User: The target is a DUF2442 domain-containing protein from Anaerolinea: MSTLVNEIQQARAQSVRITEDMLVVELTDGRVISVPLAWYPRLWYGSESERAHFEIIGEGEYIHWPELDEDLSVSGILKGRRSLENPESLKKWLAKRQK

The starting antibody Fv, numbered sequentially along its heavy (H:) and light (L:) chains, is: VH: EVQLVESGGGVVQPGGSLRLSCAASGFTLSDQYIHWVRQAPGKGLEWVSVIMDGDDFTYYADSVKGRFSISRDDSKNSLYLQMNSLRTEDTALYYCAKEEGEVIIINGEIVQDNDVWGQGTTVTVSS VL: QSVLTQPPSASGTPGQRVTISCSGSSSNNGRLLINWYQQLPGTAPKLLIYSNKYRPSGVPDRFSGSKSGTSASLAISGLQSEDEADYYCAAIEILFPAVFGGGTKLTVL

In silico complex, binder last:
């Protein structure tokens, strides 16, 4: 499957849901994209309510989770980009949450 | 054809250094998680290190932290593992591997690249 | 760091179903995320199962994965002679397989 630049650049989220192990994004062009939730550790370790609290911003180009301080670009998801968070930063974040 | 090819293995004494190379063809290393995984003779797999998107995102197993350094040269579509202060327990076959970076389900159909492993390069640390 | 325990060996005859267990705990709040790898003799490993239960393209549906708590299982149904290999589980921590199980040598009788 080749990825066309126009298809990625025009990708905009319409809705988002999270299952037990997948992030599911419906695009405005009708595509439904599912990627492993574990690609985004803050979503993976987030509570069900924190995951459900998101905002679609930038006219559908980005998804923001305020309680998790996580931002994802829709084009990045389509390119297979995983979280770029430093593992030590993630460990510190996880430790704070256990209080 | 999508390939990773390791090179640079050899025989060194304890305390020595080696630099392993991993050349990619058929895909670009950018936006990919590339790993080094090793396997001592007759033993199981052991994760060593990972890199993605330049030097800012690198991570190492505790057993090699401070001694090994992973890096990437996008102009040569290659990555490297600099191994310093080598010990006999570092003796192993070293693989570089690409995880599936596009494991995506679109409208119920799986669109993914398979994982890619090289054939490995042997490092022997002995006196 | 977590330790993943696999039986050192397993066996079955062609056509049978075999399961290989993988048990342990992660230091990261106990949510277990497991990949499974197959290593045929003299070759590099290959991903069989990612994220506990999903098969990459090209992996036959007779390979399946499941998870319960801190325990994961690889099942191979309709066992074939070419399934004779070493099988590794790996716990995925912080976006990558941070720890491998010790491996299970599967013999097809």
């Amino acid at each position: 499957m080749s990825t066309l630049v126009n298809e990625i650049q025009q990708a905009r989220a319409q809705s988002v849901r999270i299952t037990e192990d997948m992030l599911v994004v419906e695009l405005t062009d009708g595509r439904v994209i599912s990627v492993p939730l574990a690609w985004y550790p803050r979503l993976w370790y987030g509570s069900e309510s924190e995951r459900a609290h998101f905002e679609i911003i930038g006219e559908g180009e980005y998804i923001h989770w305020p309680e998790l301080d996580e931002d994802l670009s829709v084009s990045g998801i389509l390119k297979g980009r995983r979280s770029l968070e430093n593992p030590e930063s993630l460990k510190k974040w996880l430790a704070k949450r256990q209080k | 054809e999508v390939q990773l090819v390791e090179s640079g293995g050899g025989v060194v004494q304890p305390g020595g250094s080696l630099r392993l190379s991993c050349a990619a063809s058929g895909f670009t290393l950018s936006d990919q998680y590339i790993h080094w995984v090793r396997q001592a003779p007759g033993k199981g797999l052991e994760w060593v290190s990972v890199i993605m998107d330049g030097d800012d995102f690198t991570y190492y197993a505790d057993s090699v932290k401070g001694r090994f350094s992973i890096s990437r040269d996008d102009s040569k579509n290659s990555l490297y593992l600099q191994m310093n202060s080598l010990r006999t327990e570092d003796t192993a076959l070293y693989y570089c591997a690409k995880e599936e970076g596009e494991v995506i389900i679109i409208n119920g159909e799986i669109v993914q690249d398979n994982d890619v492993w090289g054939q490995g390069t042997t490092v022997t640390v002995s006196s | 760091q977590s330790v993943l325990t696999q039986p050192p060996s397993a066996s079955g005859t062609p056509g049978q179903r075999v399961t290989i267990s993988c048990s342990g705990s992660s230091s990261n709040n106990g949510r277990l995320l497991i990949n499974w790898y197959q290593q045929l003799p003299g070759t590099a490993p290959k991903l069989l199962i990612y994220s506990n239960k999903y098969r990459p393209s090209g992996v036959p549906d007779r390979f399946s994965g499941s998870k319960s708590g801190t325990s994961a299982s690889l099942a191979i149904s309709g066992l074939q002679s070419e399934d004779e290999a070493d099988y590794y589980c790996a716990a995925i921590e912080i976006l990558f397989p941070a720890v491998f199980g010790g491996g299970t040598k599967l013999t097809v009788l």

Reply: Every structure and binding effect discussed here is computed, and none is measured.

User: I claim that the variant with L:lysine 53 to arginine and L:leucine 95 to methionine binds better than the starting sequence. Agree or disagree?

Reply: Disagree; predicted binding is about equal. L:Arg53 keeps the positive charge and the salt bridge to target Asp21. L:Met95 still meets target Pro41 and trades Ser83 for Glu85, Pro87 and Leu90. The wider reach brings no evident benefit, so the starting design remains the parent sequence.

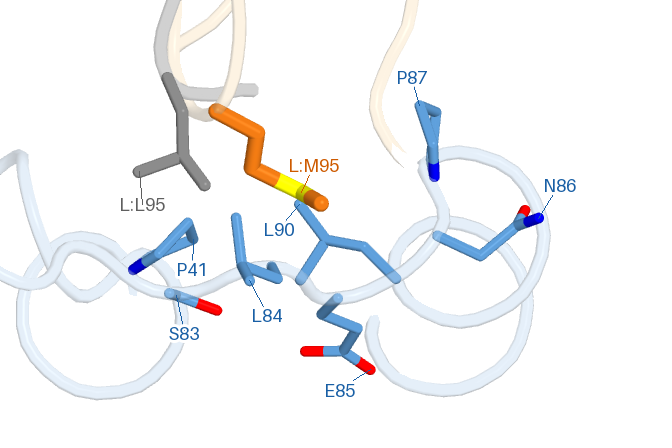
L:leucine 95 to methionine, old side chain gray and new orange, with target residues including Pro41, Pro87 and Leu90 in blue. Only one of the repeated predictions is pictured each time, with dashes for its possible hydrogen bonds; the text goes by what most predictions agree on, which may be fewer bonds.

User: Is H:aspartate 53 to tyrosine a gain-of-affinity substitution?

Reply: No, predicted affinity is essentially unchanged. The CDR-H2 aspartate rests against target Leu84, whereas the tyrosine finds no lasting partner, suggesting that this contact is dispensable.

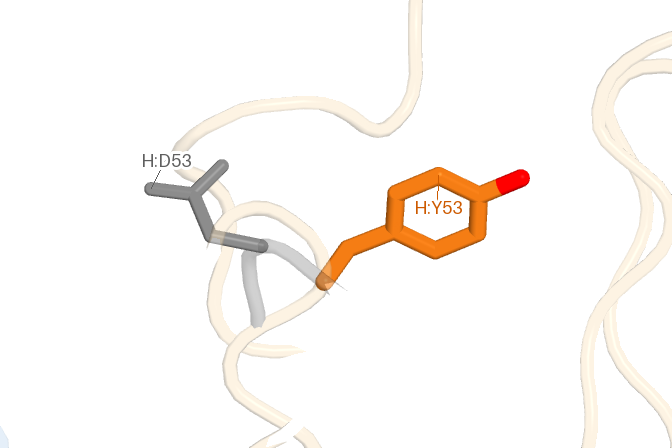
H:aspartate 53 to tyrosine, with the old binder overlaid on the new pose and no target residue near enough to draw.

User: Summarise the binding consequence of H:isoleucine 105 to glycine with L:arginine 31 to leucine.

Reply: Reduced binding is predicted. In the parent sequence, H:Ile105 in CDR-H3 hydrogen-bonds backbone to backbone with Ser34 on a target strand, while L:Arg31 lies against target Trp44. Glycine may loosen that pairing, but the variant cannot be placed reliably, so its contacts are unknown and neither substitution can be singled out.

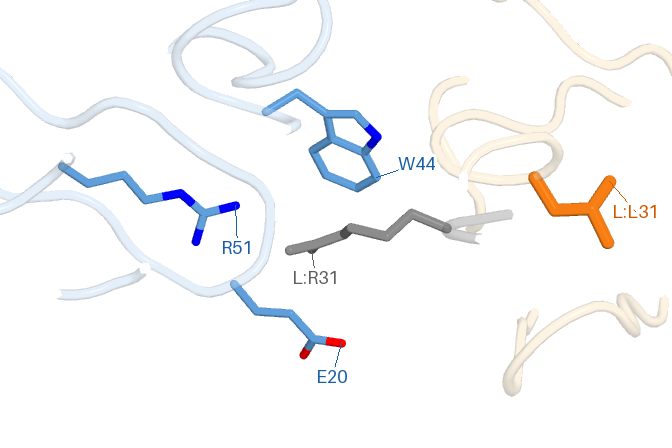
L:arginine 31 to leucine, overlaid on the earlier pose, with target Glu20, Trp44 and Arg51.

User: Explain briefly how L:isoleucine 94 to valine changes binding.

Reply: It leaves modelled binding about as is. The CDR-L3 isoleucine leans on target Leu90, while the shorter valine only grazes target Ala38, Pro41 and Tyr45. A smaller nonpolar side chain seems tolerated.

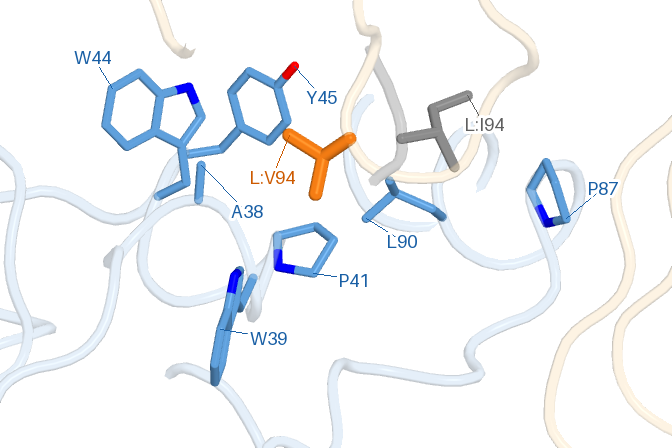
L:isoleucine 94 to valine, with target Ala38, Pro41, Tyr45 and Leu90.

User: I claim that L:asparagine 28 to leucine improves on the parent sequence. Agree or disagree?

Reply: Disagree; computed binding is about equal. The CDR-L1 asparagine sits against target Tyr45, and leucine, although more hydrophobic, merely brushes that residue.

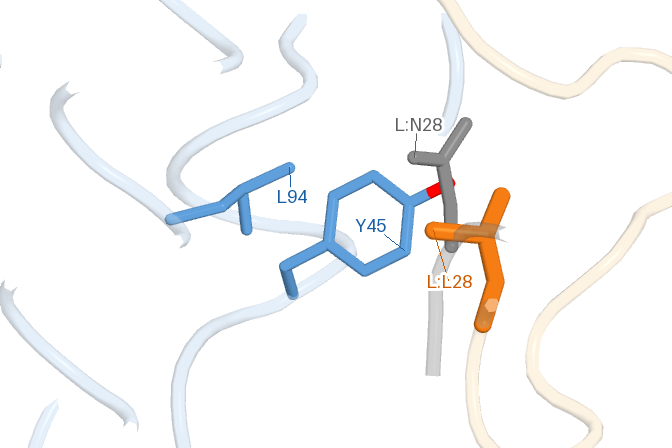
L:asparagine 28 to leucine, with target Tyr45 and Leu94.

User: Does H:aspartate 31 to lysine with L:isoleucine 94 to leucine gain affinity?

Reply: No, expected affinity stays much the same. Reversing the charge removes the salt bridge from H:Asp31 to target Arg81. L:Leu94 keeps target Leu90 and adds Lys91, and L:Arg31 gains a hydrogen bond to the target's Glu20 backbone. These changes may offset one another or each matter little.

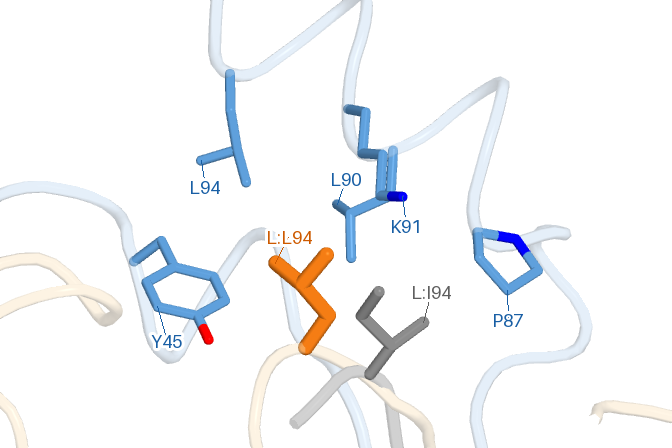
L:isoleucine 94 to leucine, with target Tyr45, Leu90 and Lys91.

User: Summarise the binding consequence of H:phenylalanine 57 to leucine.

Reply: Predicted binding is essentially unaltered. The ring spans Leu84, Asn86 and Pro87 of the target, while leucine reaches only Leu84, so the extra coverage appears to contribute little.

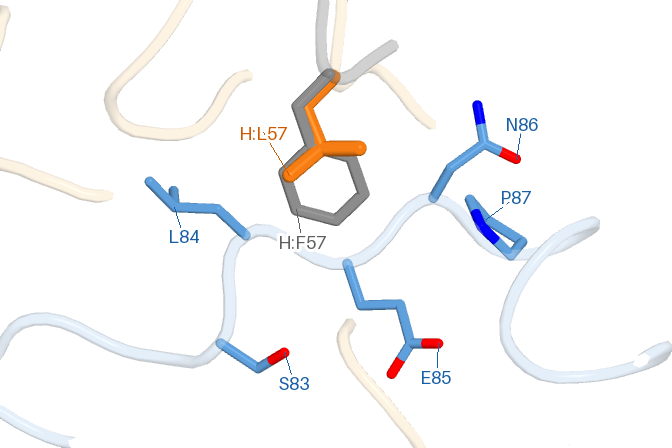
H:phenylalanine 57 to leucine, with target Leu84, Asn86 and Pro87.

User: Explain how H:glycine 101 to threonine changes binding.

Reply: It leaves computed binding roughly as is. The CDR-H3 glycine skims target Trp39 and Arg82, and threonine settles against Trp39 and Gly80. There seems to be room for a side chain, but no reward. The parent sequence is still the starting design.

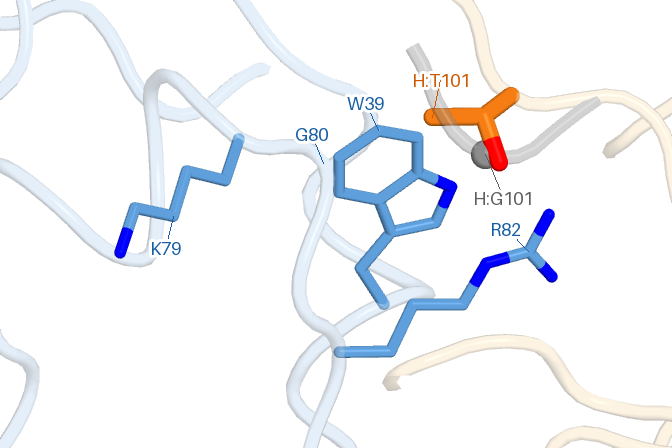
H:glycine 101 to threonine, with target Trp39, Gly80 and Arg82.

User: I claim that H:glutamate 99 to aspartate makes a better binder. Agree or disagree?

Reply: Agree, it is predicted to bind better. The shorter CDR-H3 acid loses the salt bridge to target Arg82 and has no stable target contact, so local contacts do not explain the gain. Elsewhere, the backbones of L:Ser27 and L:Asn28 gain hydrogen bonds to target Tyr45 and Trp44, respectively. L:Asn28 also packs against Trp44, while L:Leu33 leaves target Ala38. The benefit may come from a better seating of CDR-L1. This variant becomes the parent sequence.

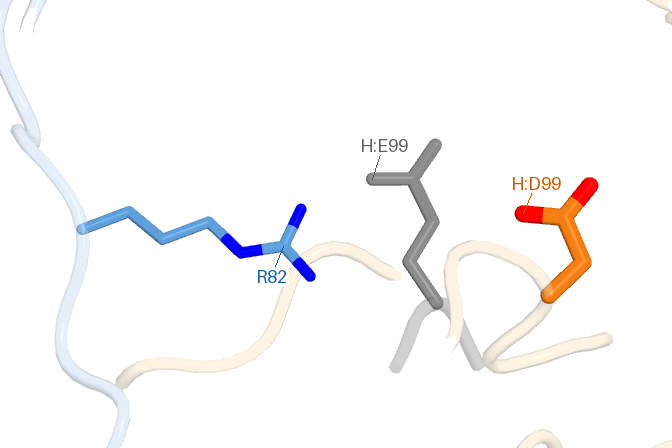
H:glutamate 99 to aspartate, with target Arg82.

User: Is L:glycine 30 to arginine a gain-of-affinity substitution?

Reply: No, it reduces predicted affinity. Neither residue holds a target contact, but L:Ser27 and L:Asn28 lose their new interactions with target Tyr45 and Trp44. Replacing flexible glycine may reshape CDR-L1, and packing gained elsewhere against target Ala38, Leu84 and Leu90 apparently fails to compensate.

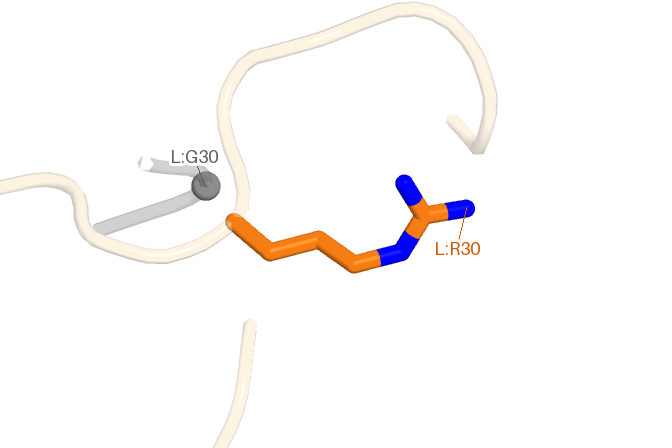
L:glycine 30 to arginine, with no target residue near enough to draw.

User: Summarise the binding consequence of L:asparagine 28 to leucine with L:tyrosine 54 to asparagine.

Reply: Modelled binding is reduced. L:Leu28 meets target Leu94 instead of bonding to and packing against Trp44. L:Tyr54 hydrogen-bonds to target Asp21 and rests on Met22, whereas the smaller asparagine hardly reaches Asp21. L:Ser27 and L:Ile94 also lose contacts, although gains include a salt bridge from H:Asp99 to target Arg82. The earlier neutral result for L:Leu28 comes from a different parent sequence, so either substitution could be responsible.

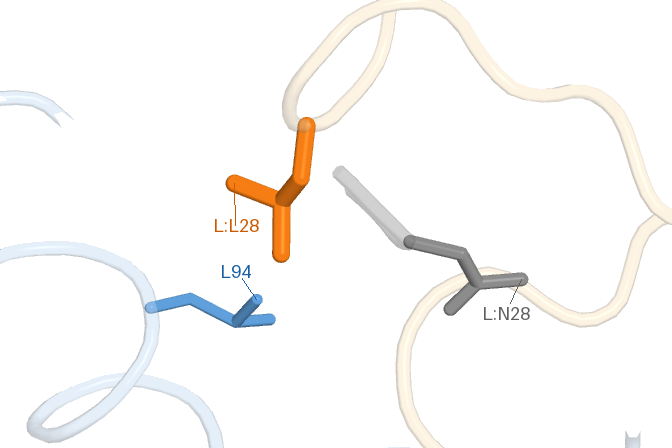
L:asparagine 28 to leucine near target Leu94, with the old binder overlaid on the new pose.

User: Explain how L:tyrosine 50 to leucine with L:isoleucine 94 to proline changes binding.

Reply: The pair boosts predicted binding. The framework residue L:Tyr50 touches target Pro36, a contact that leucine gives up. L:Pro94 covers the same helical target residues as isoleucine does in the parent sequence: Ala38, Pro41, Trp44 and Tyr45. H:Asp99 forms a salt bridge with target Arg82, H:Tyr33 moves its hydrogen bond from the target's Ser83 backbone to that of Arg82, and H:Ile105 packs against target Ser34. H:Phe57 releases target Asn86 and Pro87. Proline may stiffen CDR-L3 against a largely nonpolar patch, but neither substitution is tested alone. Both join the parent sequence.

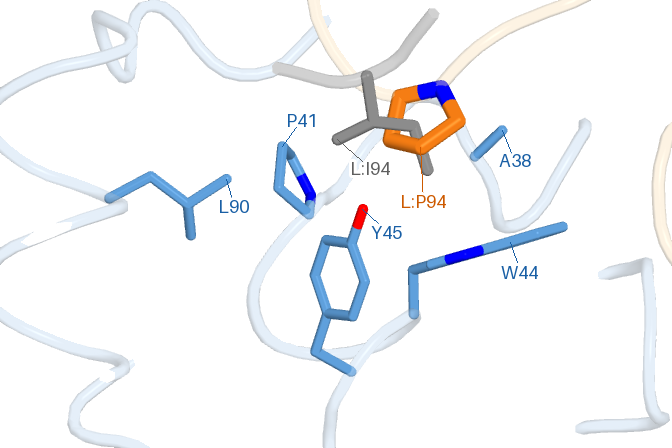
L:isoleucine 94 to proline, with target Ala38, Pro41, Trp44 and Tyr45.

User: I claim that H:aspartate 53 to alanine with H:phenylalanine 57 to tryptophan binds better than the parent sequence. Agree or disagree?

Reply: Disagree; it is predicted to bind far worse. H:Ala53, like the aspartate, only grazes target Leu84, while H:Trp57 leaves Leu84 for Asn86 and Pro87. H:Tyr59 loses target Pro87, and H:Tyr33 and L:Arg31 lose hydrogen bonds to the target backbone at Arg82 and Glu20. New contacts from L:Lys67 and L:Leu95 do not rescue the variant. The larger ring may displace its neighbours, though the alanine could also contribute.

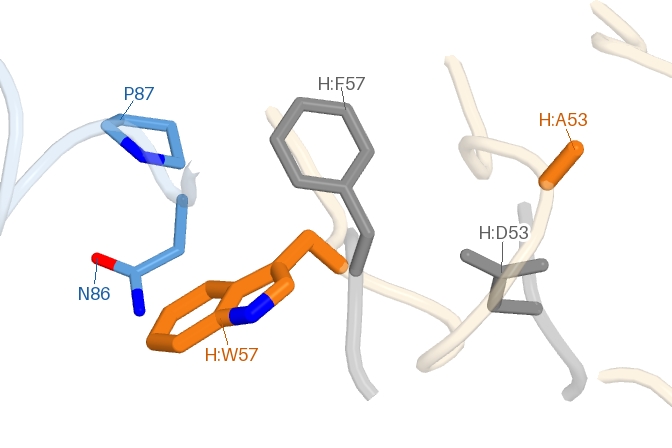
H:phenylalanine 57 to tryptophan and H:aspartate 53 to alanine, with target Asn86 and Pro87 and the old binder overlaid on the new pose.

User: Does L:leucine 32 to phenylalanine with L:leucine 33 to tyrosine gain affinity?

Reply: No, computed affinity falls sharply. L:Leu32 sits against target Trp44, which phenylalanine scarcely contacts. L:Leu33 covers target Asp21, Met22 and Pro36, whereas tyrosine meets Ala38. The pose shifts, and although L:Tyr54 gains target Met22, contacts from H:Tyr33, L:Ile92 and L:Leu95 are lost. Together, the rings may be too bulky for this surface.

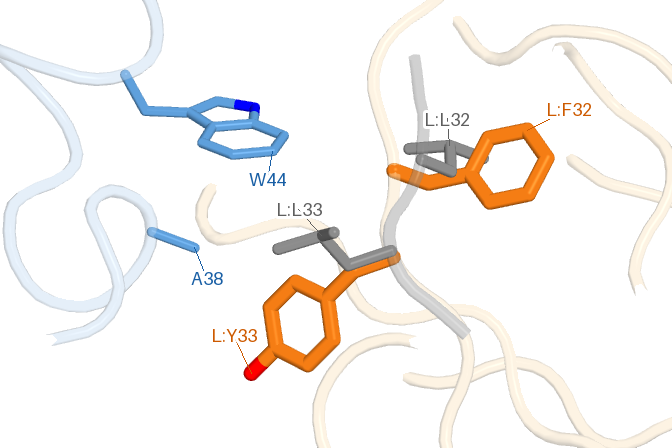
L:leucine 33 to tyrosine and L:leucine 32 to phenylalanine, with target Ala38 and Trp44 and the old binder overlaid on the new pose.

User: Summarise the binding consequence of H:aspartate 31 to tyrosine with L:asparagine 28 to threonine.

Reply: Greatly reduced binding is predicted. Faint contacts become firmer, with H:Tyr31 against target Arg81 and L:Thr28 against target Trp44, and polar contacts to target Glu20 and Asp21 appear elsewhere. However, L:Leu32, L:Leu33 and L:Ile92 lose target Trp44, Met22 and Pro36, respectively. That hydrophobic packing may be worth more than the gains.

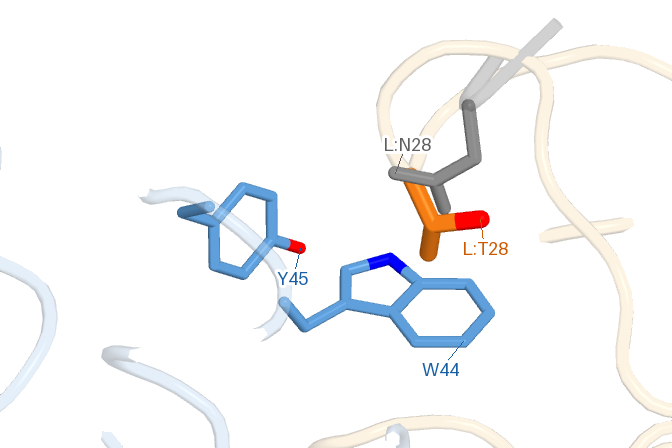
L:asparagine 28 to threonine, with target Trp44 and Tyr45 and the old binder overlaid on the new pose.

User: Explain how L:arginine 31 to lysine changes binding.

Reply: It erodes modelled binding. Both side chains lie against target Trp44, near the like-charged Arg51. Arginine hydrogen-bonds to the target backbone at Glu20 and Trp44, but lysine keeps only the Glu20 bond, suggesting that the broad guanidinium group matters beyond its charge. L:Leu32 and L:Leu33 also lose packing, and H:Asp99 loses its salt bridge, while L:Lys67 gains one to target Glu20.

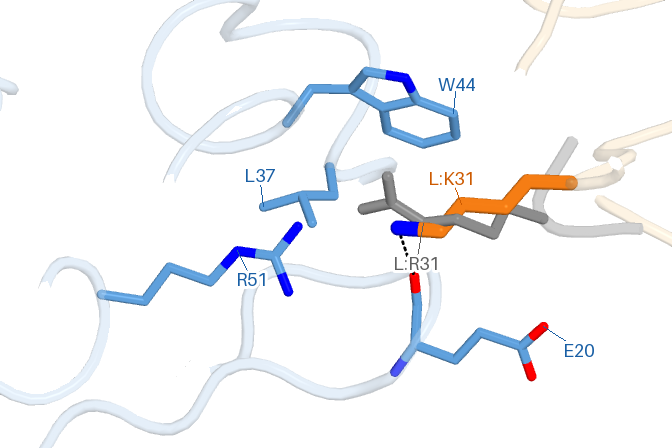
L:arginine 31 to lysine, with target Glu20, Leu37, Trp44 and Arg51.

User: Which design is best overall?

Reply: It combines H:glutamate 99 to aspartate, L:tyrosine 50 to leucine and L:isoleucine 94 to proline. It is predicted to bind far better than the start, with moderate confidence in the modelled interface.

Its sequence is: VH: EVQLVESGGGVVQPGGSLRLSCAASGFTLSDQYIHWVRQAPGKGLEWVSVIMDGDDFTYYADSVKGRFSISRDDSKNSLYLQMNSLRTEDTALYYCAKDEGEVIIINGEIVQDNDVWGQGTTVTVSS VL: QSVLTQPPSASGTPGQRVTISCSGSSSNNGRLLINWYQQLPGTAPKLLILSNKYRPSGVPDRFSGSKSGTSASLAISGLQSEDEADYYCAAIEPLFPAVFGGGTKLTVL

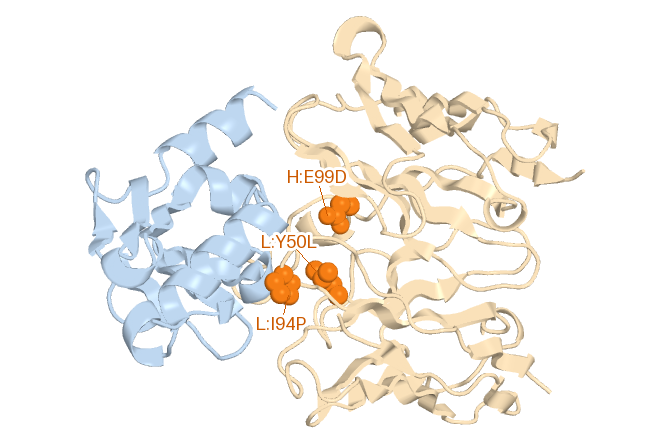
The final complex, target pale blue and binder pale orange, with side chains that differ from the start as orange spheres.

User: What does this target want from a binder?

Reply: The predictions favor compact nonpolar side chains on the light chain: L:Leu32 against target Trp44, L:Leu33 and L:Ile92 around target Pro36, and L:Pro94, selected together with L:Leu50, over the target's helical patch from Ala38 to Tyr45. They also prefer L:Arg31 to lysine for bonding to the target backbone, and L:Gly30 to arginine.

On the heavy chain, the favored design pairs the backbones of H:Ile105 and H:Asn107 with the target strand at Ser34 and Val32. It meets target Arg82 with the aromatic H:Tyr33 and the short acid H:Asp99, although that salt bridge alone does not track the outcomes.

The predictions disfavor paired aromatics in place of L:Leu32 and L:Leu33, H:Trp57 with H:Ala53, and H:Tyr31 with L:Thr28. Less strongly, they disfavor H:Gly105 with L:Leu31, and L:Leu28 with L:Asn54. Overall, they favor preserving the light chain's fit around target Trp44 and Pro36 over adding bulk to reach more of the surface.